Target, the solute-binding protein of an ABC transporter from Bacillales: MLLQYHSENEISVGGVNHHGNRWINATGGQDVAEGDINGIKEVNMEQVYNWDPDIIYITNFTETQPEDLYENVFRGQDWSDVTAVREQQVYKIPLGIYRWMPPSGDAPLMLKWMAQKNHPERFEYSIEEEIKTYYDEFYDYDISDEQIYDVLNPSSEAAKY

Starting design, an 83-residue minibinder: GPFFFFFPFDDEDDYEDFFKFLDSLYDGDDPDYEEEFYYFWKRQLRRINHNVSDEFVEKHFPKGIKVIKDILEEIEEVVEGIR

In silico complex, binder last:
């Protein structure tokens, strides 16, 4: 499931004709919202439980972090029994030279990252090494391990850009 | 840091050009989206390294296309093995 916008008062999910659906399908996932959502739509927790996603991808268009769902910190929303939350399969979409949610120069890395999240037993590469090699080869940039960590673990402040 | 750049897009067609390019690789139909993707990708490279030459981009663009094709092929094999 692609979680596009989120707050205590909003759950907005992507579906068909949205970049999240295109990424999920291109990387061998199944978008649980595909049959119900066109573009981006606000939903309630009942609909989230009806889908019961195995994986949640959170965009950088919200301050919400995976840990916020694991810790169930939002009043009036109970995420604790959602399969993706119970199994700790909630992922914040990375930020490289740009946001990875829209296609960018990092698009090949987005394919590798999400494919590995969808099927970790099938995609055995180190995403950290893939980022390092890609930035050296295609950007002529010696990305540090700390910068790679920041790419893969974007702060909530990314929603303010 | 050089990350988290906001770069101006003139329209959403730039994003659709990438996904149309991916579709063209899968379907074998030939809308020529590679040229539009080339200019998009060149702009992205220059945001991180302003001095990137046209010769560098032209040398490495086929490798970038190969990276995309190889991962898509591997994804397709995984999906078929699940089904």
């Amino acid at each position: 499931m692609l979680l596009q916008y989120h707050s205590e008062n909003e759950i907005s999910v992507g579906g068909v004709n949205h970049h999240g659906n295109r990424w999920i399908n291109a990387t061998g996932g199944q978008d649980v919202a595909e049959g119900d959502i066109n573009g981006i739509k606000e939903v309630n927790m009942e609909q989230v439980y009806n889908w019961d996603p195995d994986i949640i991808y959170i965009t950088n268009f919200t301050e919400t972090q995976p840990e916020d769902l694991y810790e169930n910190v939002f009043r009036g929303q109970d995420w604790s029994d959602v399969t993706a939350v119970r199994e700790q399969q909630v992922y914040k979409i990375p930020l490289g030279i740009y946001r990875w949610m829209p296609p960018s120069g990092d698009a090949p890395l987005m394919l590798k990252w999400m494919a590995q999240k969808n099927h970790p037993e099938r995609f055995e590469y180190s995403i950290e090494e893939e980022i390092k090699t890609y930035y050296d080869e295609f950007y002529d940039y010696d990305i540090s391990d700390e910068q790679i960590y920041d790419v893969l673990n974007p702060s909530s402040e990314a929603a303010k850009y | 840091g050089p990350f988290f750049f906001f770069f101006p897009f003139d329209d959403e067609d730039d994003y659709e050009d990438f996904f149309k390019f991916l579709d063209s690789l899968y379907d074998g139909d030939d809308p020529d989206y590679e040229e539009e993707f080339y200019y998009f990708w060149k702009r992205q490279l220059r945001r991180i390294n302003h001095n990137v030459s046209d010769e560098f981009v032209e040398k490495h663009f086929p490798k970038g296309i190969k990276v995309i094709k190889d991962i898509l092929e591997e994804i397709e094999e995984v999906v078929e093995g699940i089904r």

The site is largely hydrophobic. The binder's first helix meets target Arg22, Trp23 and Pro103, its second lies against target Ser104, Gly105, Phe138 and Tyr139, and its third runs from target Phe138 past Leu111 to Phe123. All structures and changes in binding here come from computation, not measurement.

What do L22P and I68M do to the starting design?

Result: The design is inferior by the score. Binder Leu22 has no lasting target contact and Ile68 rests on target Pro108, but the edited binder cannot be placed reliably. Proline may disrupt the first helix, though neither edit is tested alone.

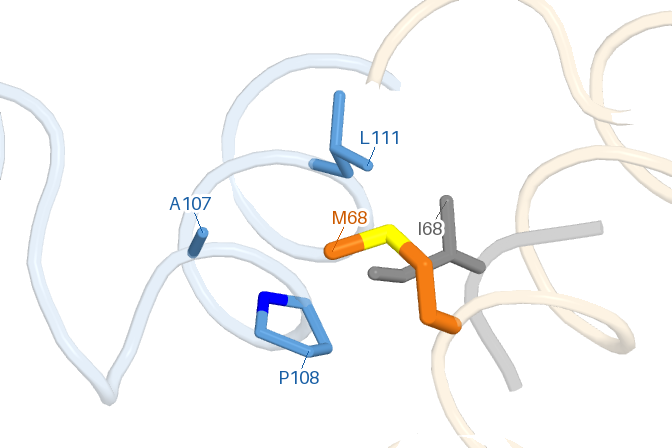
I68M near target Ala107, Pro108 and Leu111, with the old side chain gray, the new one orange and target residues blue. Dashes in these pictures mark polar contacts in a single prediction; some don't hold up in repeat predictions, and the text doesn't count them.

How do F3L and F5R fare in the N-terminal loop?

Result: The score is about level, so the starting design stays. Binder Phe3 lies against target Ile143, Gln147 and Val151, while leucine only grazes the first two. Arg5 loses Phe5's faint contacts with target Ile97 and Tyr98. These contacts seem to matter little in this design.

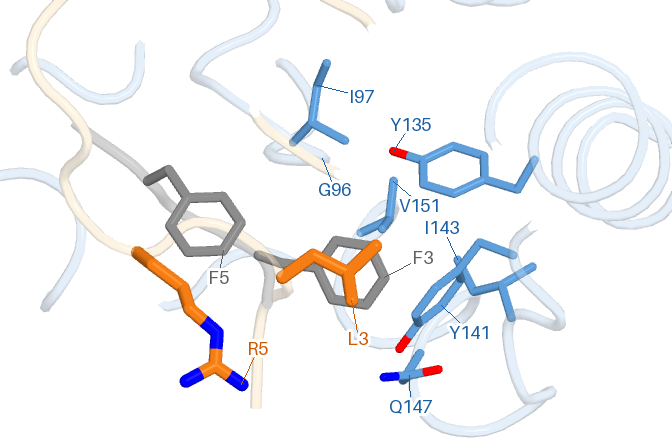
F3L and F5R with target Gly96, Ile97, Tyr135, Tyr141, Ile143, Gln147 and Val151.

What about D23E in the first helix?

Result: By the score, it is inferior. Both acids form a salt bridge with target Arg22, so the contacts do not explain the difference.

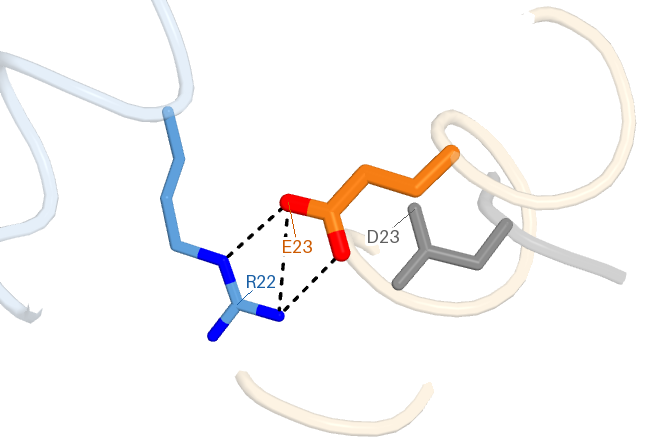
D23E beside target Arg22.

What happens with Q44N and N49Q?

Result: The pair scores as inferior. Binder Gln44, in the second helix, sits against target Ser104 and Gly105, and loop residue Asn49 brushes target Tyr139. The edited design has no dependable pose, leaving the cause open.

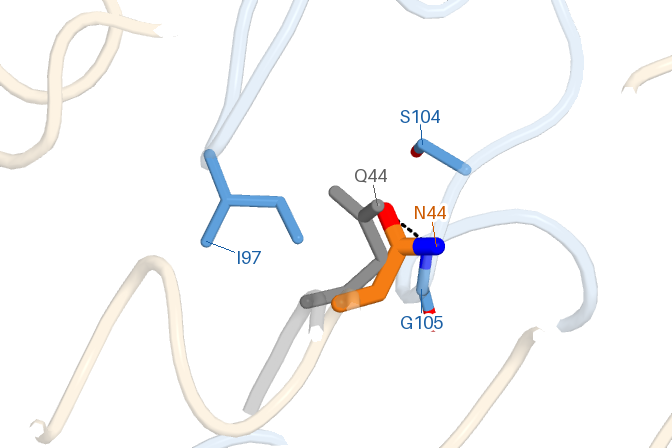
Q44N with target Ile97, Ser104 and Gly105.

How does the third helix take G64A with I68M?

Result: This design is superior by the score and becomes the best design so far. Binder Ala64 presses on target Phe138, which glycine hardly reaches, while Met68 keeps target Pro108 and adds Leu111. Fuller hydrophobic packing and alanine's preference for helices may both help, but the credit cannot be divided.

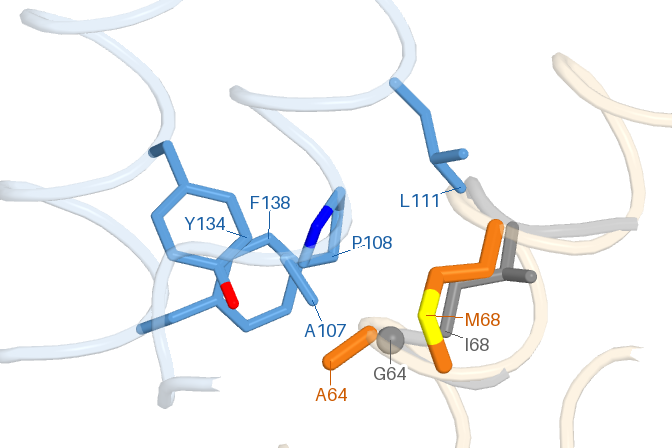
G64A and I68M with target Ala107, Pro108, Leu111, Tyr134 and Phe138.

What follows from adding P8V and V78Y?

Result: The design is inferior by the score. In the binder's loop, Val8 makes a backbone hydrogen bond to target Tyr98, which proline only skims. In the third helix, Tyr78 keeps target His119 and Arg122 but trades packing against Phe123 for a hydrogen bond to Glu121. The new bonds may not repay the lost packing, though either edit could be responsible.

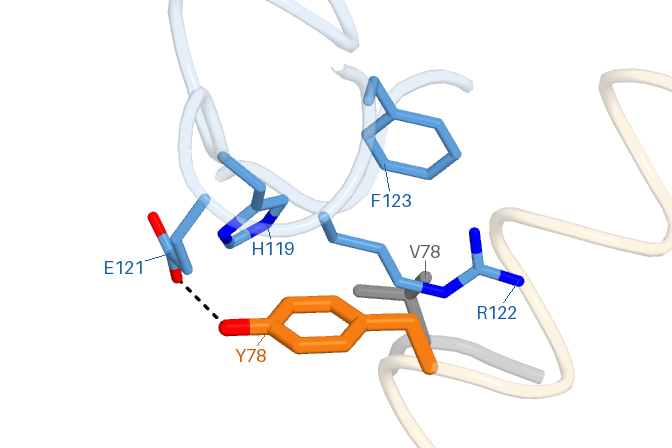
V78Y with target His119, Glu121, Arg122 and Phe123.

And F3L on its own?

Result: It is far inferior by the score. In the best design so far, binder Phe3 sits among target Gly96, Ile97, Tyr135 and Tyr141, whereas leucine reaches only Gln147. The ring lay elsewhere when F3L came with F5R, which may explain why its removal costs so much more here.

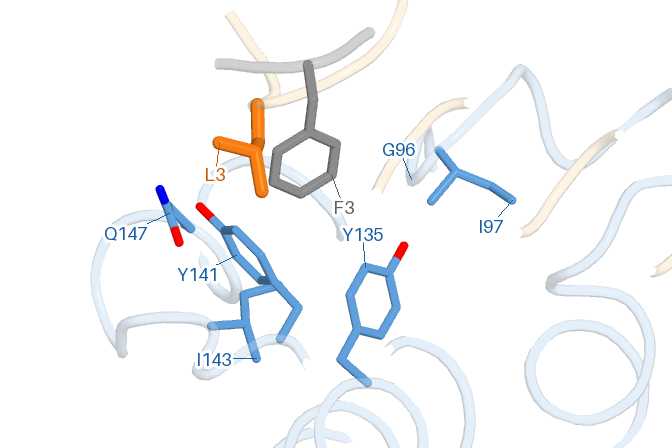
F3L with target Gly96, Ile97, Tyr135, Tyr141, Ile143 and Gln147.

What does F18W do in the first helix?

Result: The score marks it as inferior. Both rings contact target Trp23, Pro103 and Ala107, but binder Phe3 now loses target Gly96, Ile97 and Tyr135. The larger ring may disturb the fit elsewhere.

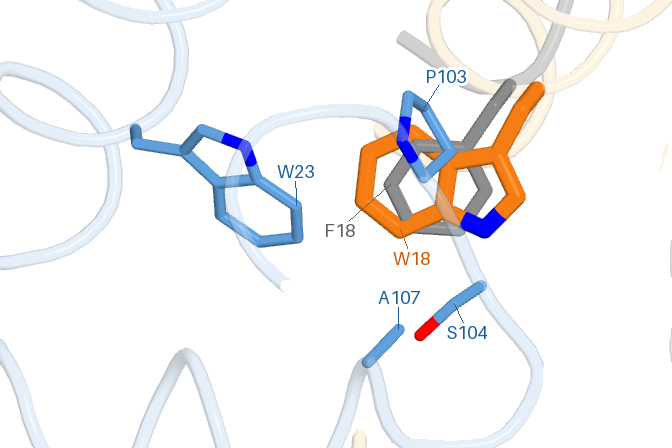
F18W with target Trp23, Pro103, Ser104 and Ala107.

How does A64M compare?

Result: It proves superior by the score and is carried forward. Alanine touches only target Phe138, while methionine also reaches Pro108 and Tyr134. Its long, flexible side chain probably fills hydrophobic space that glycine and alanine leave empty.

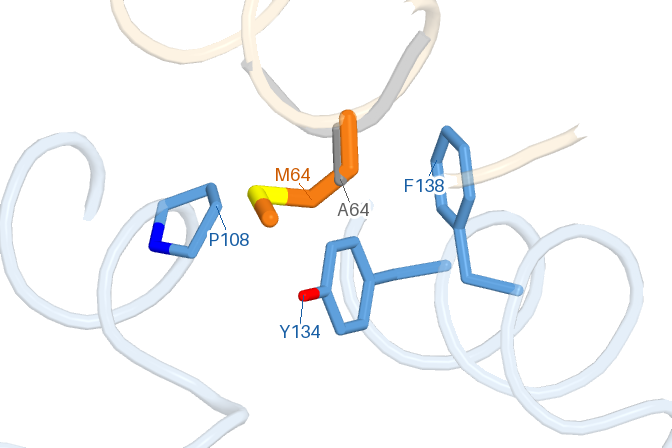
A64M with target Pro108, Tyr134 and Phe138.

What about I48M in the second helix?

Result: This design is inferior by the score. Binder Ile48 nestles among target Ile97, Tyr135, Tyr139 and Tyr141, and methionine keeps only Ile97 and Tyr139. The branched shape seems to suit this aromatic patch better.

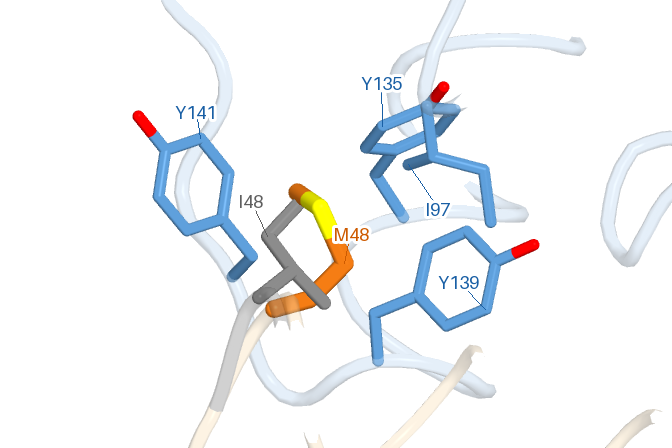
I48M with target Ile97, Tyr135, Tyr139 and Tyr141.

Where does F18L leave the design?

Result: The score is essentially unchanged, and binder Phe18 stays. Leucine keeps target Pro103 but gives up Trp23 and Ala107. New contacts, including a hydrogen bond from binder Tyr15 to target Tyr98, may compensate.

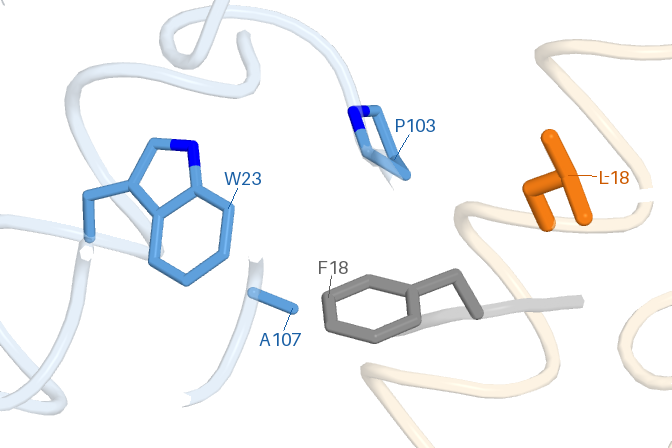
F18L with target Trp23, Pro103 and Ala107.

What is the effect of Q44L?

Result: By the score, the design is inferior. Leucine stays against target Ser104 and Gly105 and adds Ile97, but cannot make glutamine's hydrogen bond to the Gly105 backbone. Binder Trp41 also loses its bond to target Tyr134. Together with the earlier design containing Q44N, this suggests that both polarity and reach matter.

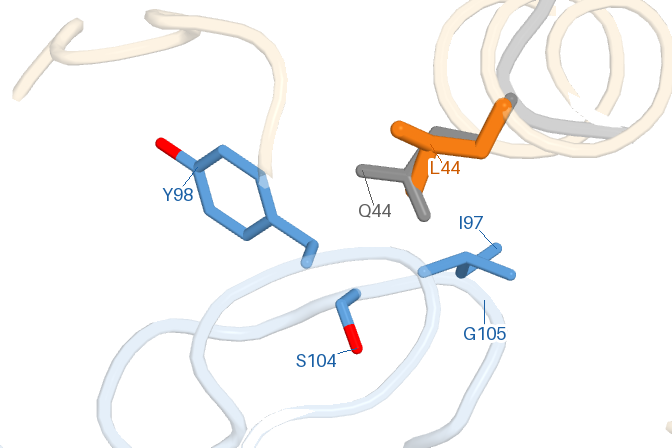
Q44L with target Ile97, Tyr98, Ser104 and Gly105.

How does I48E fare?

Result: It scores as inferior to the best design so far. Glutamate keeps target Ile97 and picks up Tyr98, but loses Tyr135, Tyr139 and Tyr141. As with methionine, lost aromatic packing is a likely cause, and a charge probably sits poorly on this hydrophobic surface.

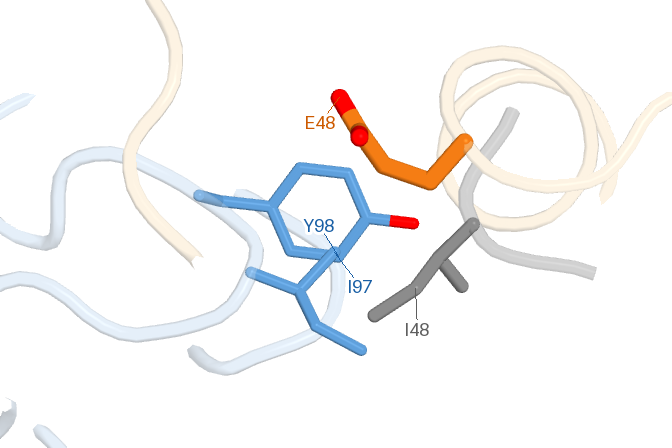
I48E with target Ile97 and Tyr98, the old binder laid onto the new pose.

What does D11V do in the N-terminal loop?

Result: The design is superior by the score, and the edit is kept. Aspartate has no stable target contact, and valine only brushes target Tyr98. Elsewhere, target Arg22 gains a backbone hydrogen bond from binder Phe19 and recovers its salt bridge with binder Asp23, while binder Phe4 meets target Gln147. Valine's own contact explains little, so the benefit may be indirect.

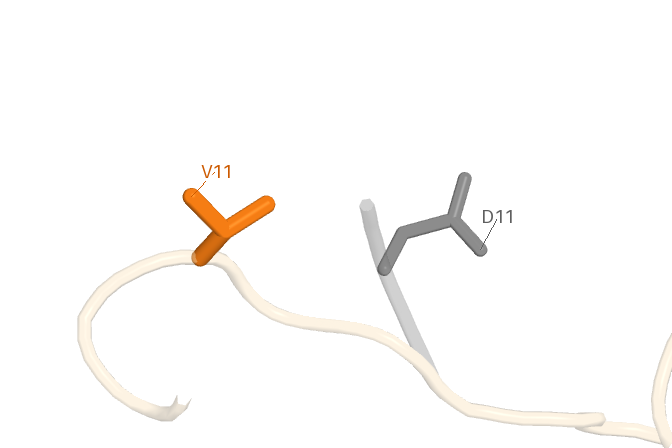
D11V, with the old binder laid onto the new pose and no target residue close enough to draw.

What happens when D23E is paired with N49Q?

Result: The combination is inferior by the score. Binder Glu23 loses the salt bridge to target Arg22. Binder Asn49 hydrogen-bonds to the backbone of target Tyr139 and Asp140, whereas glutamine holds only Asp140. Both longer side chains may fit less well, although their effects are not separated here.

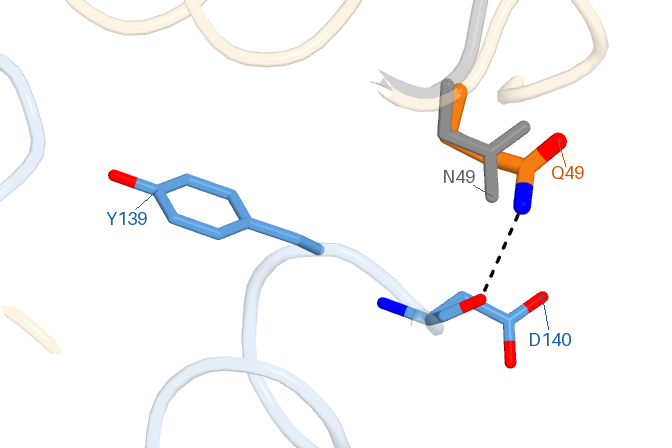
N49Q with target Tyr139 and Asp140.

The best design overall carries D11V, G64M and I68M. It is far superior to the start by the score, and its interface is predicted with confidence.

Final design: GPFFFFFPFDVEDDYEDFFKFLDSLYDGDDPDYEEEFYYFWKRQLRRINHNVSDEFVEKHFPKMIKVMKDILEEIEEVVEGIR

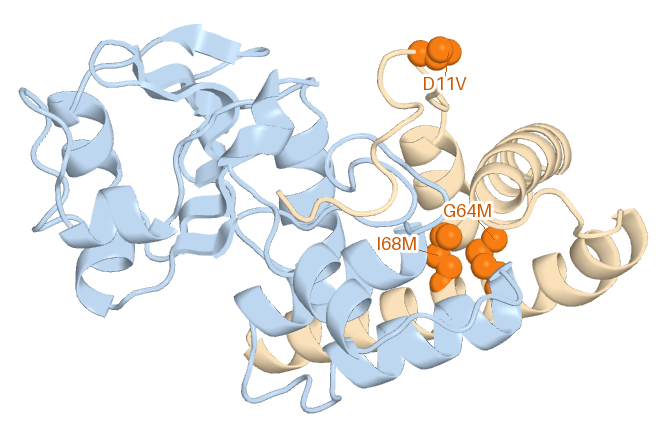
The final complex, with the target pale blue, the binder pale orange and side chains that differ from the start as orange spheres.

What does this target want from a binder?

The predictions favor broad hydrophobic packing. On the binder's third helix, Met64 meets target Pro108, Tyr134 and Phe138, and Met68, Ile71, Ile75 and Val78 extend the contact across target Leu111 and Phe123. Binder Phe18 and Phe19 cover target Trp23 and Pro103, while binder Trp41 and the branched Ile48 engage the aromatic patch around target Tyr139. In the binder's loop, valine is preferred to aspartate at 11, and phenylalanine is the safer choice at 3.

They also favor polar side chains of a particular length: binder Asp23 for target Arg22, binder Gln44 for the target's Gly105 backbone and, less certainly, binder Asn49 for the backbone of target Tyr139 and Asp140. In the binder, they tolerate leucine at 18 but disfavor tryptophan there, along with glutamate at 23, leucine at 44, methionine or glutamate at 48, and probably proline within the first helix.